The binder covered a largely hydrophobic β-sheet face of a cupin type-2 domain-containing protein from Pseudomonadota, together with an exposed strand edge and nearby loops bearing acidic residues.

Target sequence: MLVGYIHKPKGTGARMHTHPNEQFNFVLKGTLHGSVDGHDFVAPQGTLIYIPADTPHTISATQEEDVIFLAIKDLSHGIIGTAVDGTMDGALYDPGFEPGATKA

Starting 91-residue minibinder: GVPPLKLDDEEDLRELVRILAPYLKKSKKLSKKERRKERIKMIFKVVKLFARVAKRKGKKSKIRVRIYKMKDGTIIIIEGDNFRLILVETN

This is the structural model for those sequences.
Amino acid sequence: MLVGYIHKPKGTGARMHTHPNEQFNFVLKGTLHGSVDGHDFVAPQGTLIYIPADTPHTISATQEEDVIFLAIKDLSHGIIGTAVDGTMDGALYDPGFEPGATKA
Amino acid sequence: GVPPLKLDDEEDLRELVRILAPYLKKSKKLSKKERRKERIKMIFKVVKLFARVAKRKGKKSKIRVRIYKMKDGTIIIIEGDNFRLILVETN
């Protein structure tokens, strides 16, 4: 079982991905944005989000503030970083959301 | 607005993990129907934990449940005054 303490810098996100692990995210500070199974959500501090197995999802922080959350999942299905397309080596940023990107 | 729930005691965070971890370990061995049953039991424990933490901080939690049914799944939102659970279920 994995419990990750994740600090996501403002203006960062990830590409849509899946993994076989069910996952919970619990927001400790800031606001987590994202999508699960095509349904967008805004998750302020104190929100627990359930992500079903094999379900497309993405998460991001806004340009305005960092977000800190716990990621809780069982790793018995394999490792996180290679489950979808072999490029899960960290966050893939959307255009304009890279660290240091200039807001238009 | 309502101030967000802060689990400011490490033991509360550990208890959250203790509630979630058994579900996650057994759910892969269950049918979809049995996973849903076990998930409901686990969610009940999470809501109790969050309500207990909120009460310790002098807040009274009214629990609201909203269910949004869609053609490819269901979104269940369970809210107290200062916490929220967002549950996505796929068909």
């Amino acid at each position: 079982m994995l419990v990750g303490y994740i600090h996501k810098p403002k203006g960062t996100g990830a590409r849509m991905h899946t993994h076989p692990n069910e996952q919970f995210n619990f927001v400790l500070k800031g606001t987590l944005h994202g999508s699960v199974d095509g349904h967008d959500f805004v998750a302020p501090q104190g929100t627990l989000i359930y992500i079903p197995a094999d379900t497309p999802h993405t998460i991001s922080a806004t340009q305005e503030e960092d977000v800190i959350f716990l990621a809780i999942k069982d790793l018995s299905h394999g490792i996180i970083g290679t489950a979808v397309d072999g490029t899960m080596d960290g966050a893939l940023y959307d255009p304009g959301f890279e660290p240091g990107a200039t807001k238009a | 607005g309502v101030p967000p729930l802060k689990l400011d005691d490490e033991e509360d965070l550990r208890e959250l993990v203790r509630i979630l971890a058994p579900y996650l370990k057994k759910s892969k061995k269950l049918s979809k129907k049995e996973r849903r049953k076990e998930r409901i039991k686990m969610i009940f424990k999470v809501v109790k934990l969050f309500a207990r933490v909120a009460k310790r901080k002098g807040k009274k939690s009214k629990i609201r449940v909203r269910i949004y049914k869609m053609k490819d799944g269901t979104i269940i939102i369970i809210e107290g005054d200062n916490f929220r659970l967002i549950l996505v279920e796929t068909n």

The binder's first two helices lay against target F24, F26, L48 and I72, with polar contacts to target E22 alongside. Its third strand paired with the target backbone from G46 to Y50. All structures and binding effects described here were computed from modelled interfaces, and none was measured. Each trial made one or two swaps in the parent, the best binder up to that point.

## Trial 1: D72->N

The D72->N swap was predicted to be neutral for binding. In a binder loop, D72 had sat near the like-charged target D37, which asparagine only grazed. Removing the apparent repulsion was not enough, and the parent stayed.

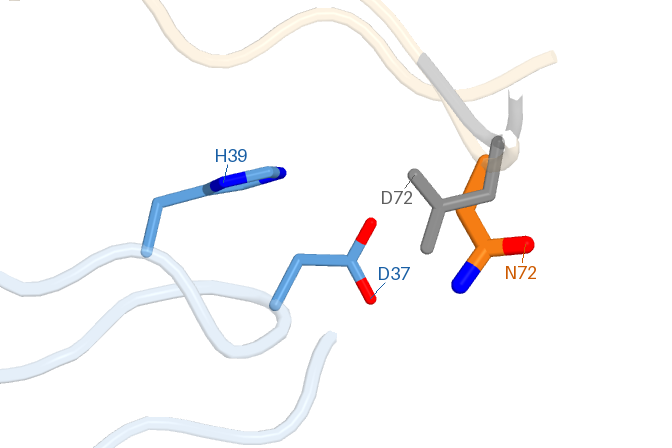
D72->N beside target D37 and H39, with the old side chain gray, the new one orange and target residues blue. Dashes in these pictures mark polar contacts in a single prediction; the text counts only contacts that most of the models share.

## Trial 2: V17->I

As modelled, V17->I was a non-event for binding. Valine in helix 1 had rested on target V3. The larger isoleucine also reached target M1, and binder I86 gained target F41, but the extra contact earned it no place in the parent.

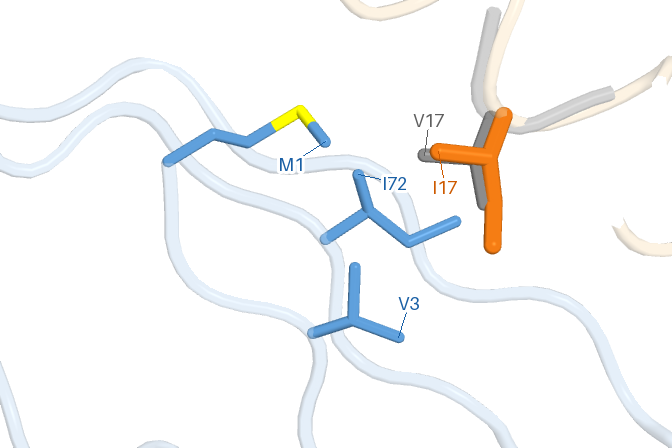
V17->I with target M1, V3 and I72.

## Trial 3: R84->E

The model estimated that R84->E greatly diminished binding. In strand 3, arginine had hydrogen-bonded to the backbone of target V42 and lain against T47, while its own backbone paired with target G46 and L48. The variant could not be placed reliably and was dropped. Negative charge may be unwelcome near the target's backbone carbonyls.

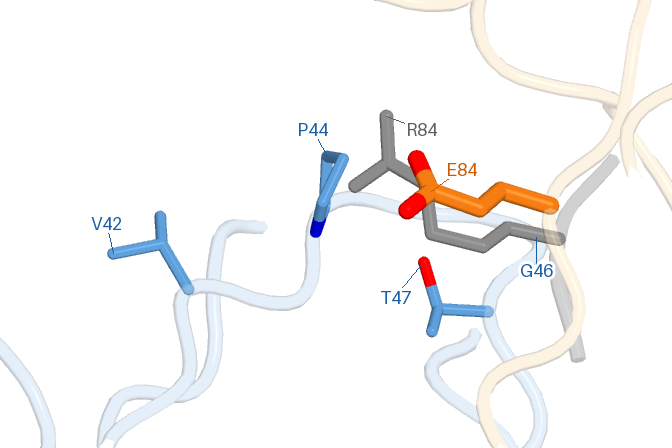
R84->E with target V42, P44, G46 and T47.

## Trial 4: V88->H

For the V88->H variant, predicted affinity improved. Histidine kept valine's contacts with target V36 and P52 and added a backbone hydrogen bond to target Y50. Because that bond joined main chains, the side chain probably helped indirectly, settling strand 3 into a longer pairing. This variant became the parent.

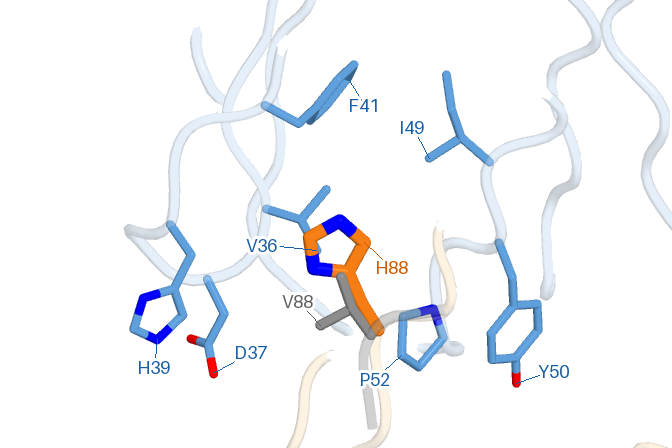
V88->H amid target residues including V36, Y50 and P52.

## Trial 5: F50->Y and R84->W

The computed verdict on F50->Y with R84->W was strongly detrimental. Binder F50, in helix 2, had covered target F26 and L48, while R84 had lain along target P44 and T47. No dependable binding mode remained, and both swaps were discarded. A buried hydroxyl or a bulky indole at the strand edge could have been responsible.

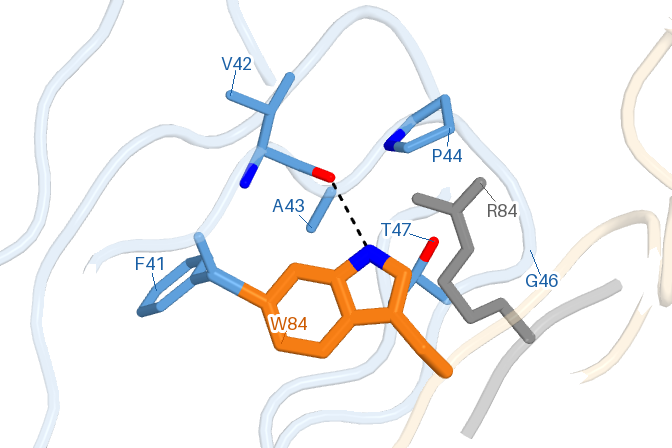
R84->W amid target residues including V42, P44 and T47.

## Trial 6: L13->S and F83->I

Together, L13->S and F83->I were predicted to hurt binding severely. L13 in helix 1 had only brushed target L28 and L70, as had F83 in strand 3 with target G46. Such light contacts did not explain why the rejected variant had no clear placement. Losing hydrophobic bulk may have disturbed the binder's own fold.

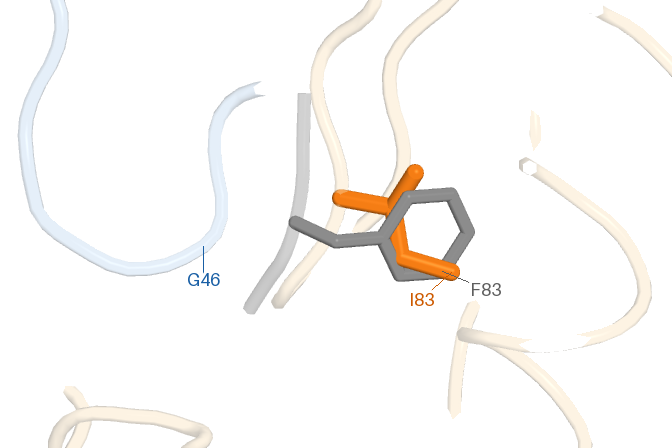
F83->I near target G46, with the variant laid onto the parent's pose.

## Trial 7: L24->M and L87->F

By the model's reckoning, L24->M with L87->F made little difference to binding. Methionine in helix 1 kept most of leucine's neighbours but exchanged target I72 for D74. In strand 3, phenylalanine settled against target F24 and Y50, where leucine had merely skimmed Y50. Gains and losses may have cancelled, and neither swap was kept.

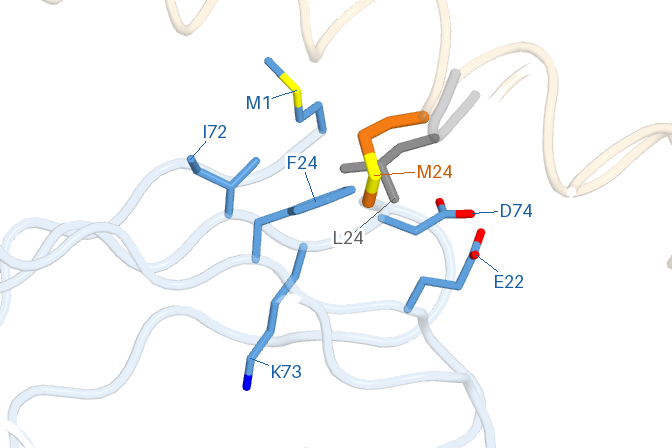
L24->M with target M1, E22, F24, I72, K73 and D74.

## Trial 8: I86->L and E89->D

The model estimated that I86->L with E89->D sharply diminished binding. In strand 3, I86 had touched target T47 and paired with the backbone of L48 and Y50, whereas E89 had scarcely reached target Y50. The variant lacked a reliable pose and was set aside. Both replacements favor strands less, which may have weakened the pairing, but neither was tested alone.

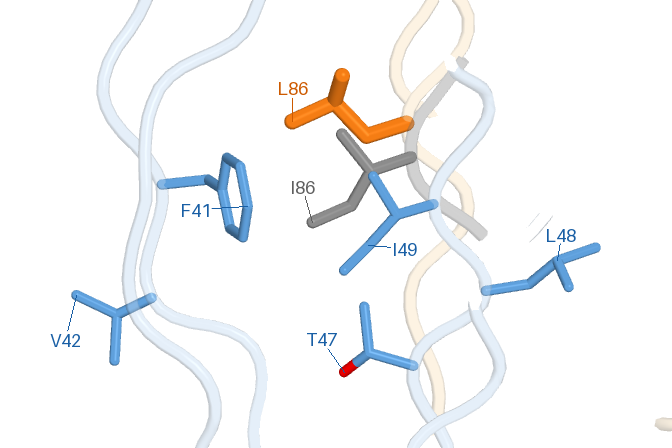
I86->L with target F41, V42, T47, L48 and I49.

## Trial 9: R84->S and L87->I

For the variant with R84->S and L87->I, predicted affinity held steady. Serine lost the bond to target V42 but preserved the strand pairing and hydrogen-bonded to target T47. Isoleucine made fuller contact with target Y50. Arginine was thus dispensable in this combination, although the parent stayed.

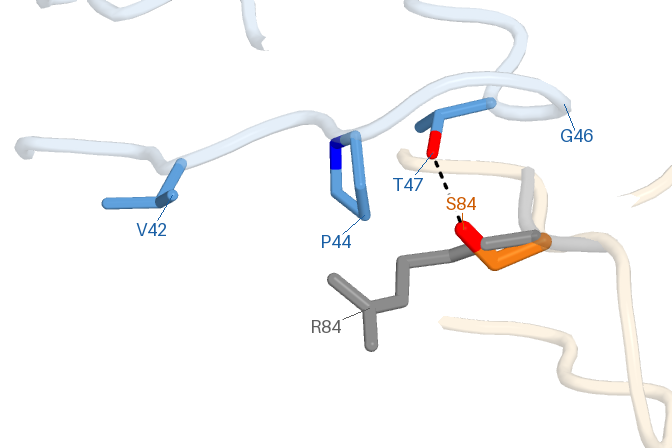
R84->S with target V42, P44, G46 and T47.

## Trial 10: K48->R

The computed verdict on K48->R was inconsequential. Neither side chain made lasting contact with the target from this helix 2 position, and the charge was conserved. The parent kept its lysine.

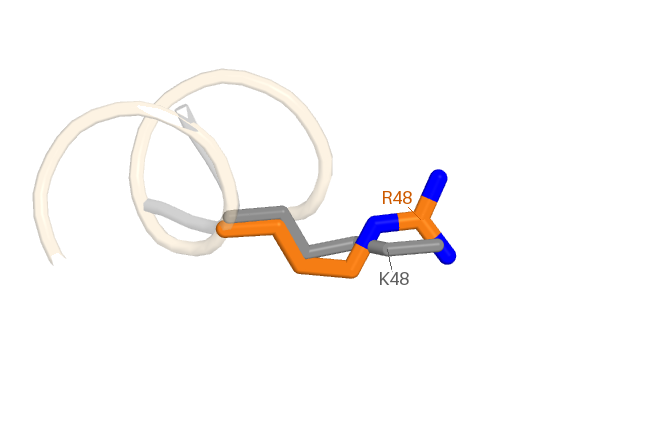
K48->R, with no target residue close enough to draw.

## Trial 11: K25->R

The K25->R swap was predicted to be neutral for binding. Lysine in helix 1 had no consistent partner, and arginine just reached target D74. The opposite charges formed no salt bridge, and the swap was not retained.

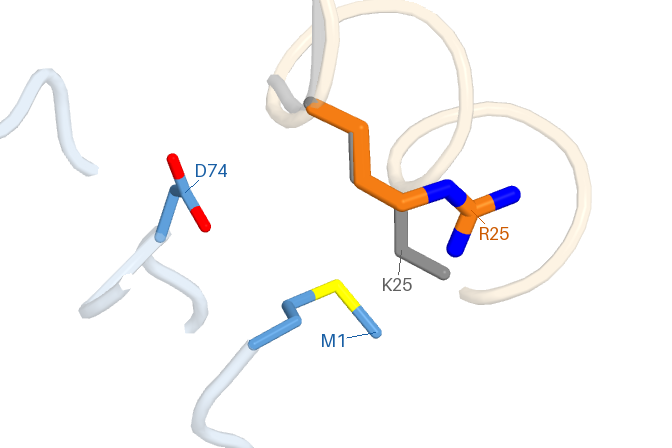
K25->R with target M1 and D74.

## Trial 12: L20->Q and L87->F

As modelled, L20->Q with L87->F was a heavy loss for binding. L20 in helix 1 had nestled against target F24 and I72, while L87 had grazed target Y50. The variant found no convincing placement and was dropped. Since L87->F had been tolerated in trial 7, suspicion fell on the polar glutamine at a hydrophobic site.

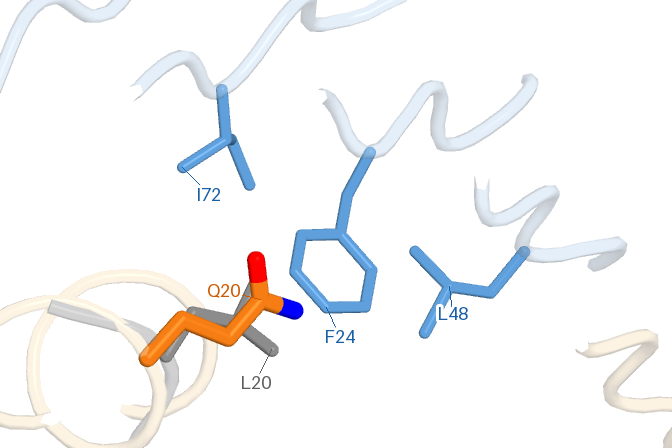
L20->Q with target F24, L48 and I72.

## Trial 13: L20->E

The model estimated that L20->E greatly diminished binding. Leucine's packing against target F24 and I72 gave way to an uncertain pose, and the parent stood. Burying a carboxylate strips away its water without supplying a partner, so this single swap supported the inference that the site needed a nonpolar residue.

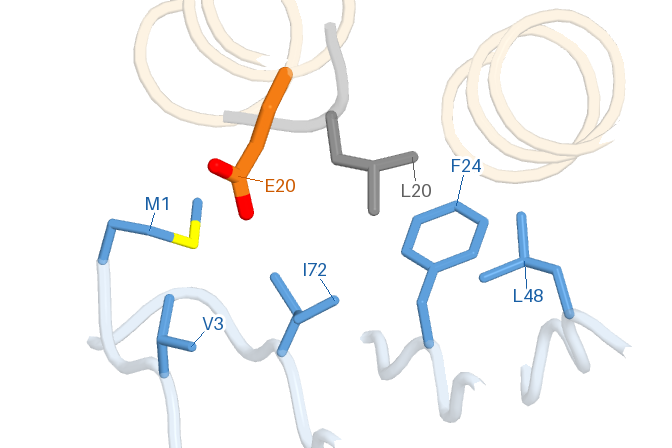
L20->E near target F24, L48 and I72, with the variant laid onto the parent's pose.

## Trial 14: Y23->F

For the Y23->F variant, predicted affinity declined steeply. The ring in helix 1 still met target F24 and now touched Y50, but the hydrogen bond to target E22 disappeared with the hydroxyl. Binder R39 also lost its salt bridge to target E22 and its hydrogen bond to target Y50. The hydroxyl apparently organized a wider polar network, and tyrosine stayed.

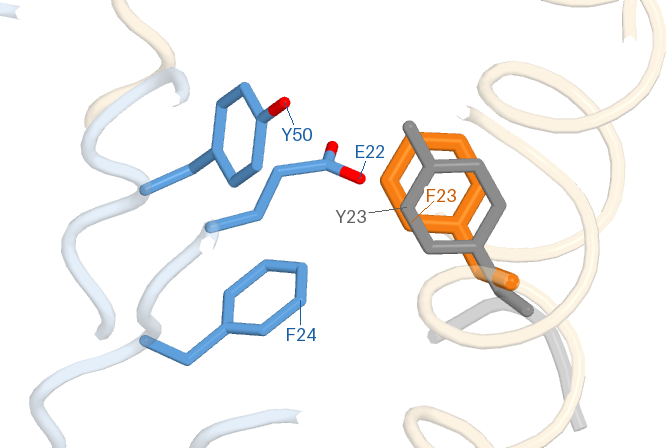
Y23->F with target E22, F24 and Y50.

## Trial 15: Y68->E and D72->N

The computed verdict on Y68->E with D72->N was beneficial. In strand 1, glutamate lightly touched target H39, where tyrosine had made no regular contact. Asparagine removed the like charge near target D37 but gave up a hydrogen bond to target H39. Binder I86 and H88 gained packing against target F41, and H88 added a bond to the target Y50 backbone. D72->N alone had been neutral in an earlier parent, suggesting a role for E68 or the combination. Both swaps were carried forward.

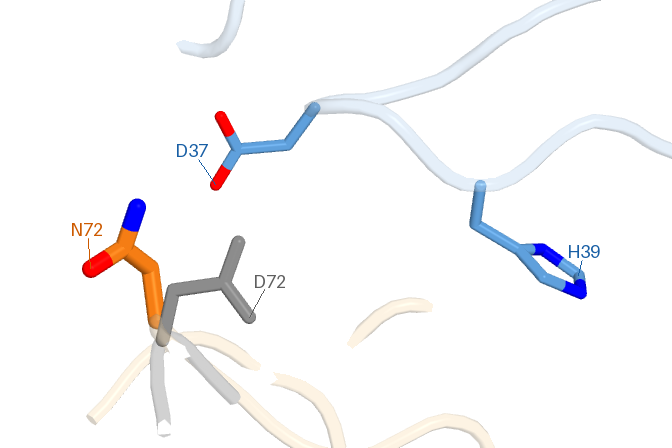
D72->N with target D37 and H39.

## Trial 16: I75->A

The I75->A swap was predicted to help binding. Alanine in strand 2 still touched target H39, which now hydrogen-bonded to binder E68. Binder M70 shifted from target H39 to D37, and binder K71 formed a backbone bond with D37, although binder L24 lost contact with target E22. The smaller side chain seemingly let the neighbouring loop settle closer. This variant became the parent.

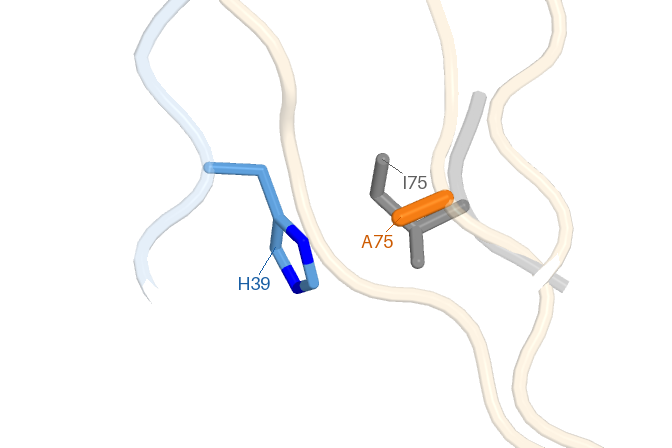
I75->A beside target H39.

## Trial 17: V46->A and R84->K

In the model's view, V46->A with R84->K was a non-event for binding. Alanine in helix 2 gave up most of valine's contact with target L48. Lysine lost target P44 but preserved the strand pairing and arginine's contacts with target V42 and T47, which perhaps sufficed. Neither swap was adopted.

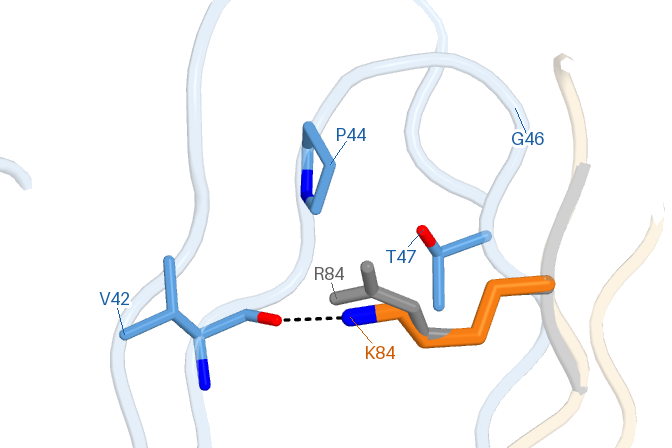
R84->K with target V42, P44, G46 and T47.

## What the target wanted

The best design carried Y68->E, D72->N, I75->A and V88->H. It was predicted to bind far better than the start, through a confidently modelled interface.

Final sequence: GVPPLKLDDEEDLRELVRILAPYLKKSKKLSKKERRKERIKMIFKVVKLFARVAKRKGKKSKIRVRIEKMKNGTAIIIEGDNFRLILHETN

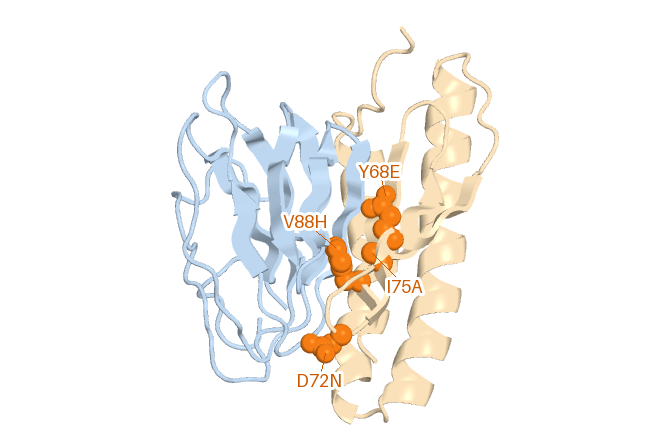
The final complex, with the target pale blue, the binder pale orange and the side chains that differ from the start as orange spheres.

The predictions favored nonpolar side chains over target F24, F26, L48 and I72, with the clearest evidence for leucine at binder position 20. Beside that patch, they favored tyrosine at 23, whose hydroxyl joined binder R39 in engaging target E22.

Along the target's strand edge, they favored uninterrupted backbone pairing from binder positions 84 to 88, with isoleucine retained at 86 and histidine at 88. Position 84 accommodated arginine or, in paired swaps, lysine or serine. Near target D37 and H39, the preferred arrangement was a small residue at binder position 75, with glutamate at 68 and asparagine at 72.

The predictions argued against glutamate at binder positions 20 and 84 and against removing the Y23 hydroxyl. Glutamine at 20, tryptophan at 84 and the swaps at 13, 50, 83, 86 and 89 also warranted caution, although they were tested only in pairs.